Q: The target's only histidine sits on a helix, amid a largely hydrophobic binding site. The protein is a MarR family DNA-binding transcriptional regulator from Eubacteriales, and the binder is a 64-residue minibinder.

Target sequence: MKICIDMKELDKVAYELHKKLFAKITEGIDIPVTSTQIYMLFYIRTQEQCMVSDIANYLGVTMGAVTSLVDRLFDFGLVNRYRSEIDRRQVIIKLSEKGGDLLKKIDMKRMELFDYYTKDVDKEDLNYLNDVMDKIIMKILNS

Starting binder sequence: SFSDKFLKAMDSFLKVILKEHPKLVENFEEAVEEYKKGDKEGEEILKSYVSRFGFYLVKYFLPP

How do they meet?

A: The binder's first helix lies against target Tyr128 and Leu129, its second meets the target's N-terminal end, and its third runs past that histidine, His18. Every structure and outcome here is a computed prediction, untested by experiment.

Q: What is the verdict on phenylalanine in place of binder Leu18?

A: Detrimental, by prediction. Leu18, in the first helix, only grazes target Val13, and with phenylalanine the binder cannot be placed with confidence. The ring may disturb the binder's own packing, but there are no reliable contacts to judge by.

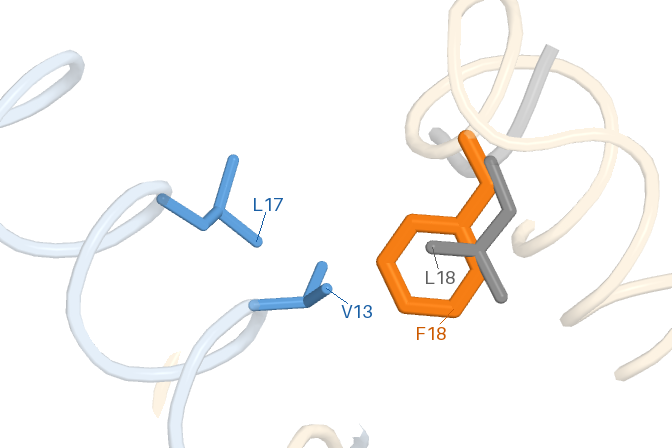
Phenylalanine (orange) in place of binder Leu18 (gray), with target Val13 and Leu17 (blue). In every panel, a dashed line is a polar contact in that particular model; the text follows the consensus of the predictions, so the two can differ.

Q: Where does phenylalanine in place of binder Lys59 land relative to the starting design?

A: Above it in the predictions, so it is carried forward. The lysine, in the third helix, contacts only target Tyr39. The ring reaches target Ile25, Ser35, Ile38, Tyr39 and Phe42, and the backbone hydrogen bond shifts from Tyr39 to target Arg110. This mostly nonpolar pocket probably suits a ring better than a charge.

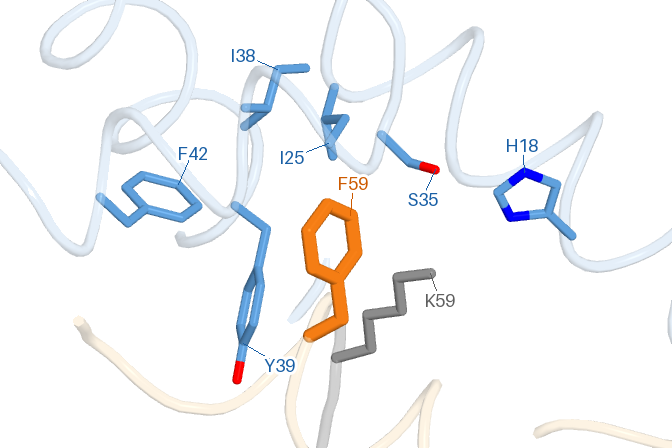
Phenylalanine in place of binder Lys59, with target Ile25, Ser35, Ile38, Tyr39 and Phe42.

Q: Tell me what tyrosine in place of binder Lys5 does to affinity.

A: It lowers predicted affinity. Lys5, in the first helix, rests on target Tyr128. Two tyrosines could stack in principle, but this variant has no dependable bound arrangement, so the cause stays unclear.

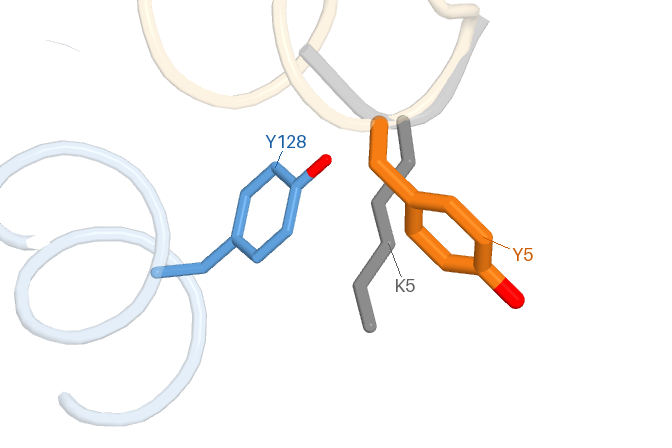
Tyrosine in place of binder Lys5, overlaid on the earlier design's pose, with target Tyr128.

Q: And the verdict on serine in place of binder Phe13, with methionine in place of Val58?

A: Predicted to be detrimental. Phe13, in the first helix, sits against target Leu129, which serine hardly reaches. In the third helix, methionine keeps valine's contacts with target Met133 and Ile137, while binder Tyr56 and Tyr60 lose hydrogen bonds to the target backbone. The missing ring is a plausible cause, though neither replacement is tried alone.

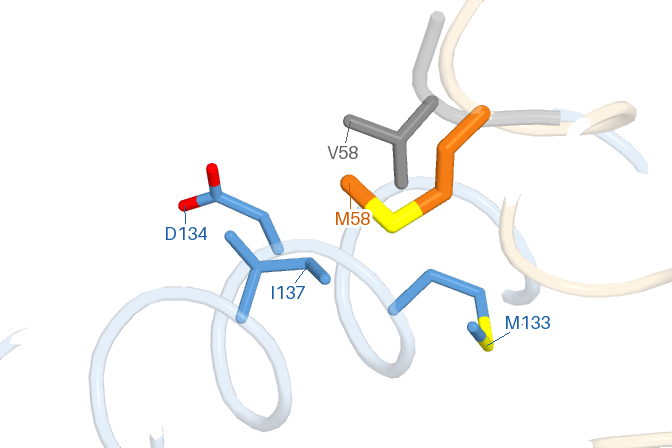
Methionine in place of binder Val58, with target Met133, Asp134 and Ile137.

Q: Where does tyrosine in place of binder Ser12 land against the best design so far?

A: Below it, as modelled. This first-helix serine brushes target Val121 and Asp125, whereas tyrosine finds no stable partner. Despite some gains elsewhere, binder Phe6 and Ala9 lose target Leu129, suggesting that the bulky ring shifts the helix.

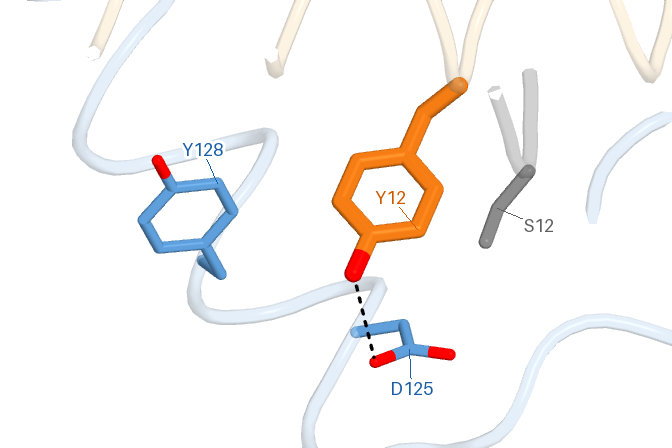
Tyrosine in place of binder Ser12, with target Asp125 and Tyr128.

Q: What does lysine in place of binder Glu34 do to affinity?

A: It leaves predicted affinity about the same, so glutamate stays. Both side chains lean from the second helix onto target Ile3, a nonpolar contact that seems indifferent to the sign of the charge.

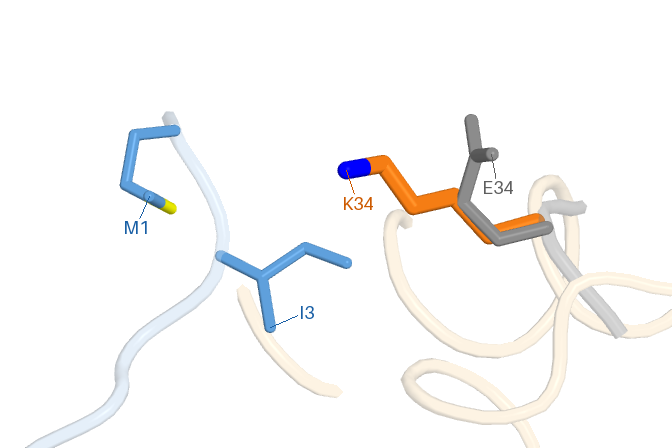
Lysine in place of binder Glu34, with target Met1 and Ile3.

Q: Verdict on tryptophan in place of binder Glu30?

A: Neutral in the predictions, and not kept. This second-helix position trades target Ile3 for Lys2, while binder Glu34 and Tyr49 lose target Ile3 and Ile5, respectively. The large ring appears to rearrange contacts along this loop without net benefit.

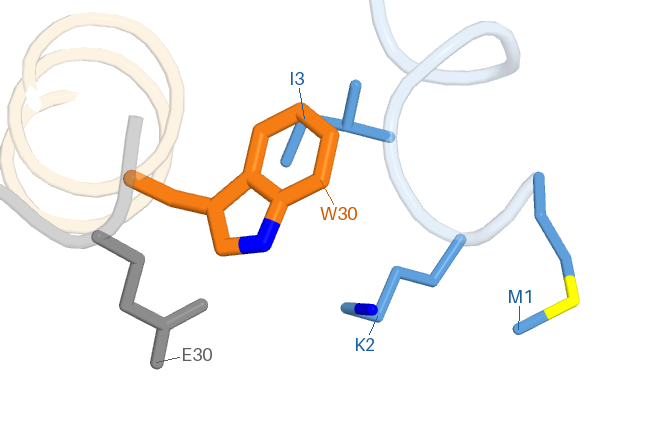
Tryptophan in place of binder Glu30, with target Met1, Lys2 and Ile3.

Q: Where does the variant with glycine in place of binder Tyr60 land?

A: It is predicted to fall below the best design so far. Tyr60, late in the third helix, hydrogen-bonds to target His18 and lies against target Leu21, Phe22 and Ile25. Glycine offers only a backbone hydrogen bond to target Arg110. It probably leaves that hydrophobic patch uncovered, and may also loosen the helix.

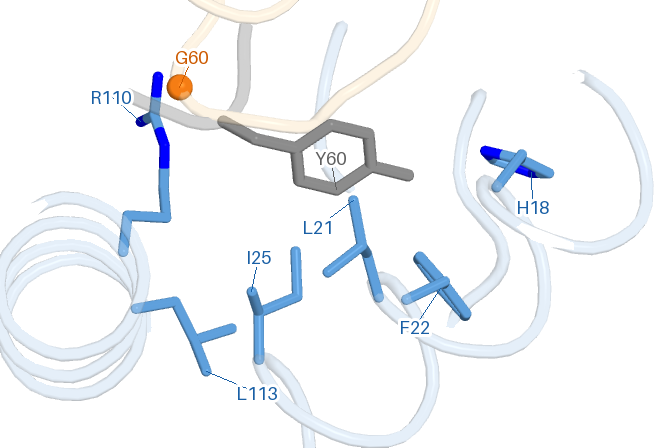
Glycine in place of binder Tyr60, with target His18, Leu21, Phe22, Ile25 and Arg110.

Q: Tell me what isoleucine in place of binder Tyr56 does to affinity.

A: It raises predicted affinity and is carried forward. The third-helix tyrosine contacts target Ala14, Leu17 and His18, with a hydrogen bond to the Ala14 backbone. Isoleucine keeps only Leu17, but binder Tyr60 now settles against target His18. The smaller side chain may give its neighbor room, so fewer contacts at one position need not mean a poorer design.

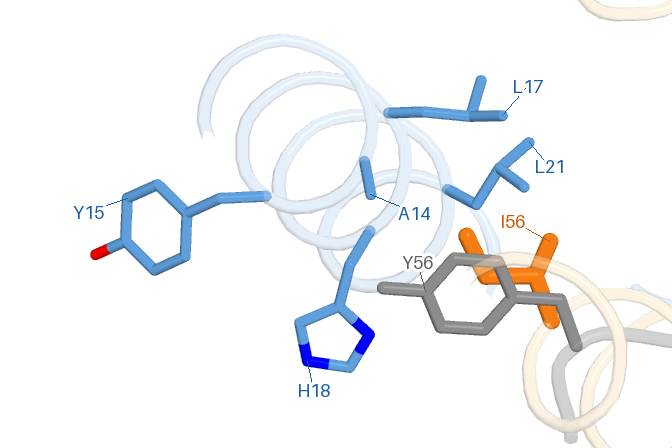
Isoleucine in place of binder Tyr56, with target Ala14, Leu17 and His18.

Q: What is the verdict on glutamine in place of binder Tyr60?

A: Detrimental, as computed. Glutamine still hydrogen-bonds to target His18 but gives up the packing against target Leu21, Phe22 and Ile25, and binder Phe59 loses much of its pocket. A polar partner for the histidine seems insufficient without the ring.

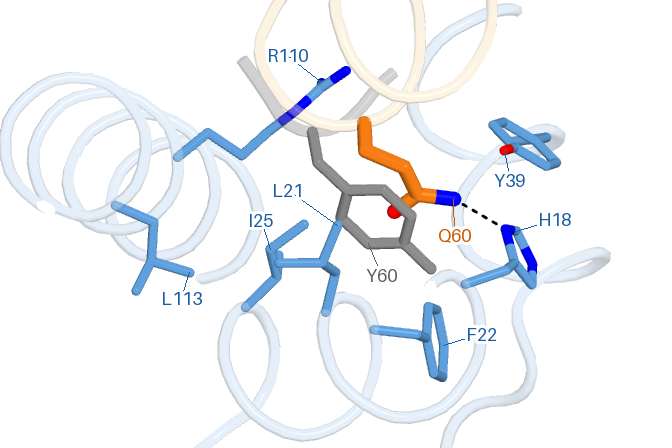
Glutamine in place of binder Tyr60, with target His18, Leu21, Phe22 and Ile25.

Q: Where does methionine in place of binder Phe53 land?

A: On par with the best design so far, by prediction, so phenylalanine stays. From the third helix, the ring presses on target Leu10 and Ala14, while methionine only skims these and target Leu17. The contacts do not explain why the looser fit is tolerated.

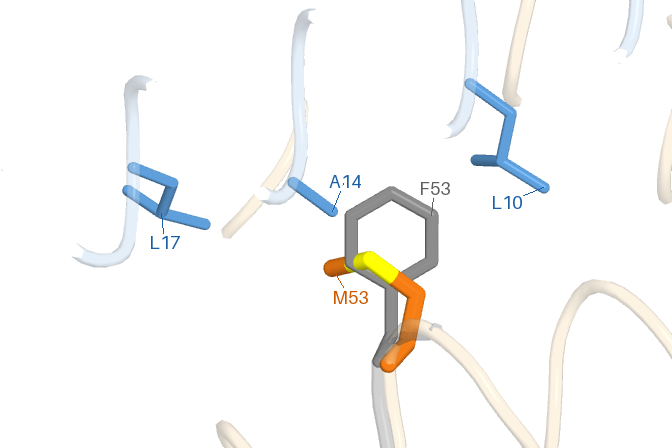
Methionine in place of binder Phe53, with target Leu10, Ala14 and Leu17.

Q: What happens to affinity with glycine in place of binder Tyr60 and phenylalanine in place of Leu62?

A: It is predicted to drop. Glycine again forfeits the contacts around target His18. In the binder's C-terminal loop, position 62 loses target Asn130, and its backbone hydrogen bond moves from target Arg110 to Tyr39. Glycine is already unfavorable alone; phenylalanine does not rescue it, and its own effect is unresolved.

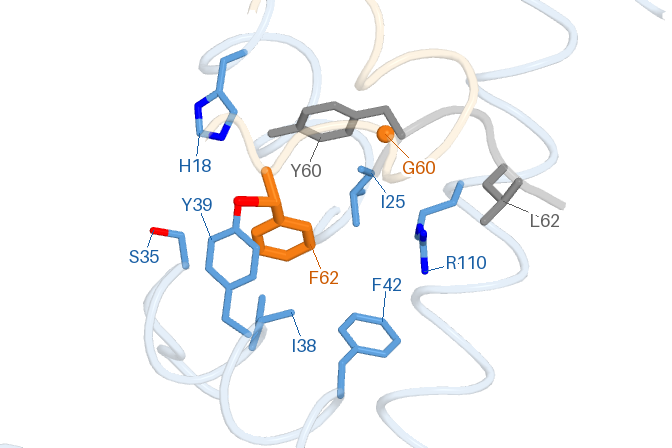
Glycine in place of binder Tyr60 and phenylalanine in place of Leu62, with target His18, Tyr39 and Arg110.

Q: Verdict on phenylalanine in place of binder Leu57?

A: Beneficial in the predictions, and kept. This third-helix position retains target Leu129 and Met133 and adds Asn130. Binder Phe2 and Val50 also gain target Ile140, and binder Phe6 gains target Ile136. The larger ring may seat the binder better along this hydrophobic helix face.

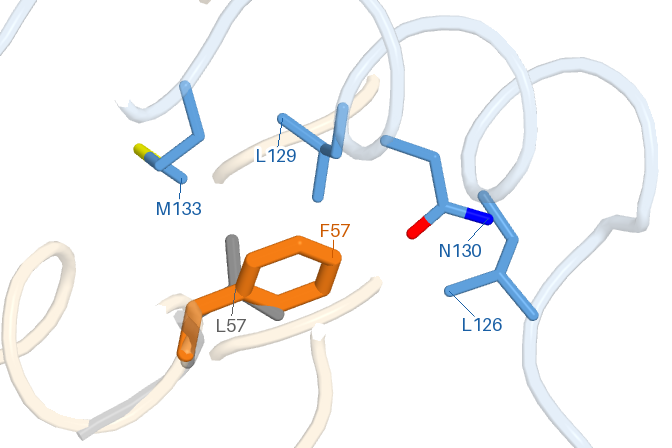
Phenylalanine in place of binder Leu57, with target Leu129, Asn130 and Met133.

Q: Where does lysine in place of binder Phe59 land now?

A: Below the best design so far, as modelled. Lysine keeps target Tyr39 and the backbone hydrogen bond to target Arg110, but loses target Ser35, Ile38 and Phe42. Since that bond survives, the ring's advantage probably comes from filling the pocket.

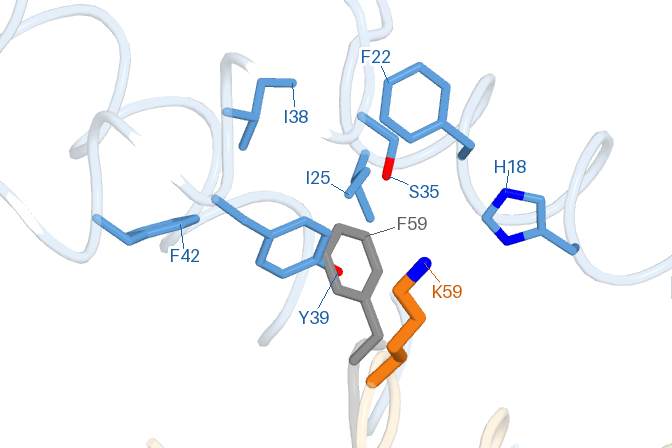
Lysine in place of binder Phe59, with target Ser35, Ile38, Tyr39 and Phe42.

Q: Tell me what arginine in place of binder Lys5, with serine in place of Leu62, does to affinity.

A: The pair raises predicted affinity, and both are carried forward. Arginine still rests on target Tyr128, adding a salt bridge to target Asp125 and a hydrogen bond to the backbone of target Glu124. Serine keeps the backbone bond to target Arg110 and hydrogen-bonds to target Asn130, where leucine only packs. Both seem suited to their polar partners, but this round cannot divide the credit.

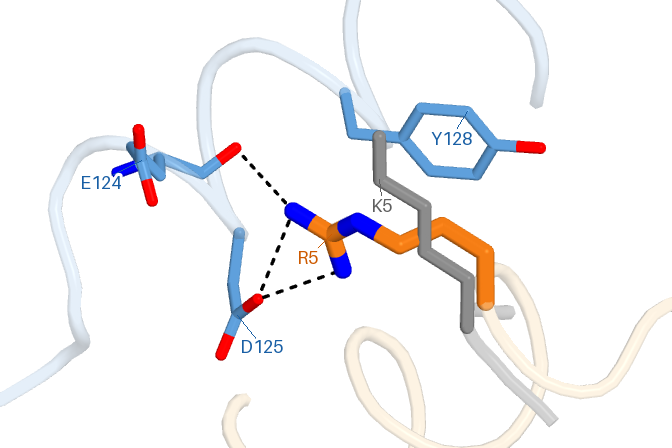
Arginine in place of binder Lys5, with target Glu124, Asp125 and Tyr128.

Q: What is the verdict on asparagine in place of binder Ser12, with tyrosine in place of Glu41?

A: Predicted to be neutral, so neither is kept. Ser12 by now hydrogen-bonds to target Asp125, and asparagine does likewise. Tyrosine, in the third helix, reaches target Ile3 where glutamate has no lasting contact, without evident benefit to the pair.

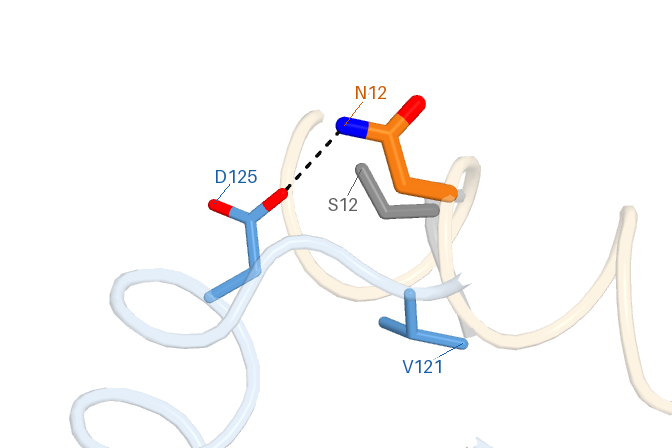
Asparagine in place of binder Ser12, with target Val121 and Asp125.

Q: Where does leucine in place of binder Phe57, with lysine in place of Phe59, land?

A: Far below the best design so far in the predictions. Leucine loses target Met133, and lysine abandons the pocket packing and the backbone bond to target Arg110. Binder Phe2 also loses target Ile136 and Ile140. Each ring is favored separately in earlier rounds, so both losses probably contribute.

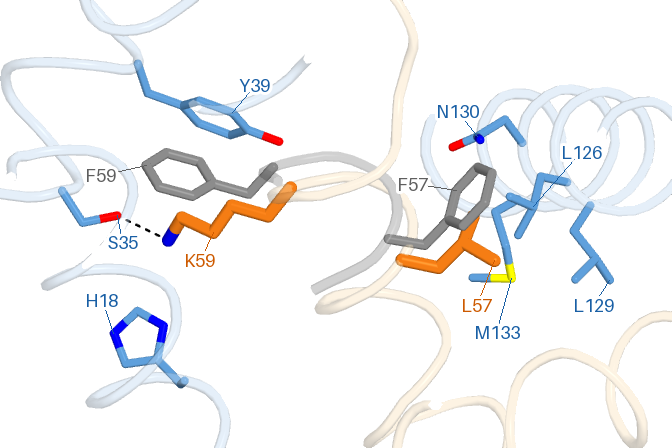
Leucine in place of binder Phe57 and lysine in place of Phe59, with target Ser35, Tyr39, Leu129 and Met133.

Q: What does lysine in place of binder Arg52 do to affinity?

A: It leaves expected affinity about unchanged, and arginine stays. Both reach from the third helix to target Leu10 and Ala14 and form a salt bridge with target Asp11, so either long, positive side chain appears to serve.

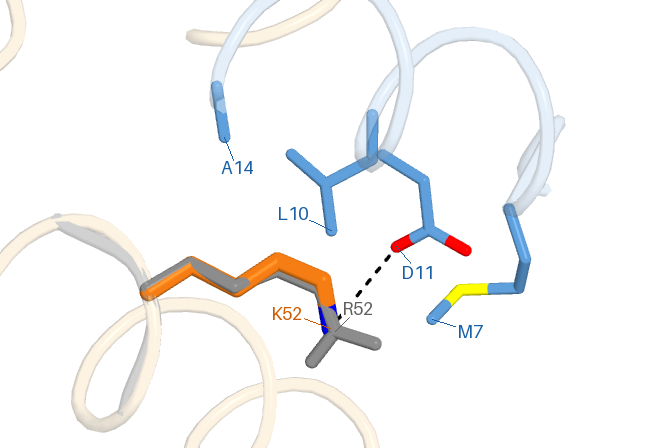
Lysine in place of binder Arg52, with target Leu10, Asp11 and Ala14.

Q: Verdict on tryptophan in place of binder Arg52?

A: Neutral, as computed, and not kept. Tryptophan swaps the salt bridge with target Asp11 for a hydrogen bond, keeps target Ala14 and trades target Leu10 for Tyr15. New packing may offset the lost charge, or the salt bridge may matter little.

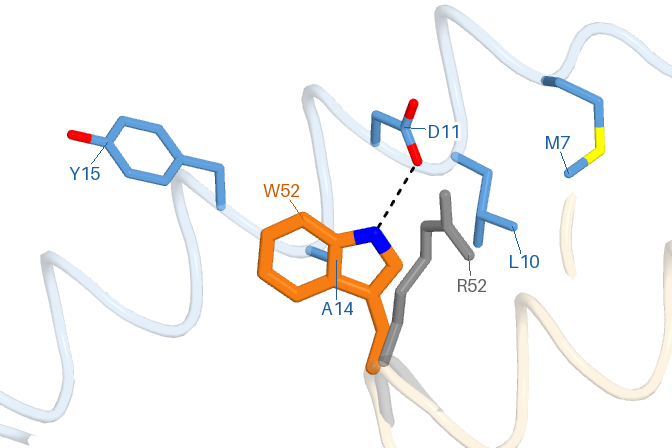
Tryptophan in place of binder Arg52, with target Leu10, Asp11, Ala14 and Tyr15.

Q: Which design is best overall?

A: The one with arginine in place of Lys5, isoleucine in place of Tyr56, phenylalanine in place of both Leu57 and Lys59, and serine in place of Leu62. It is predicted to be far better than the start, with a confidently modelled interface.

Its sequence: SFSDRFLKAMDSFLKVILKEHPKLVENFEEAVEEYKKGDKEGEEILKSYVSRFGFIFVFYFSPP

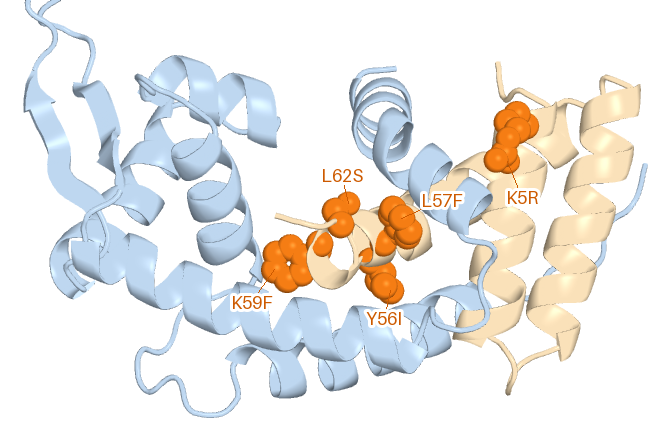
The whole final complex, with the target pale blue, the binder pale orange and the side chains that differ from the start as orange spheres.

Q: What does this target want from a binder?

A: The predictions favor aromatic side chains at the end of the binder's third helix: Phe57 against target Leu129 and Met133, Phe59 in the pocket by target Ile38, Tyr39 and Phe42, and Tyr60 bonding to target His18 while covering the hydrophobic patch beside it. At binder position 56, they prefer the smaller isoleucine to tyrosine.

Around that core, they favor binder Arg5 and Ser62 as a pair, facing target Asp125 and Asn130. Binder Phe6, Phe13 and Phe61 add nonpolar packing, though no round isolates their contribution. Binder positions 30, 34, 52 and 53 tolerate the replacements tried, without gain.

The predictions argue against lysine at binder position 59, glycine or glutamine at 60, tyrosine at 5 or 12, phenylalanine at 18, and serine at 13 combined with methionine at 58. An added ring appears to pay where the target offers a pocket or helix face that fits it.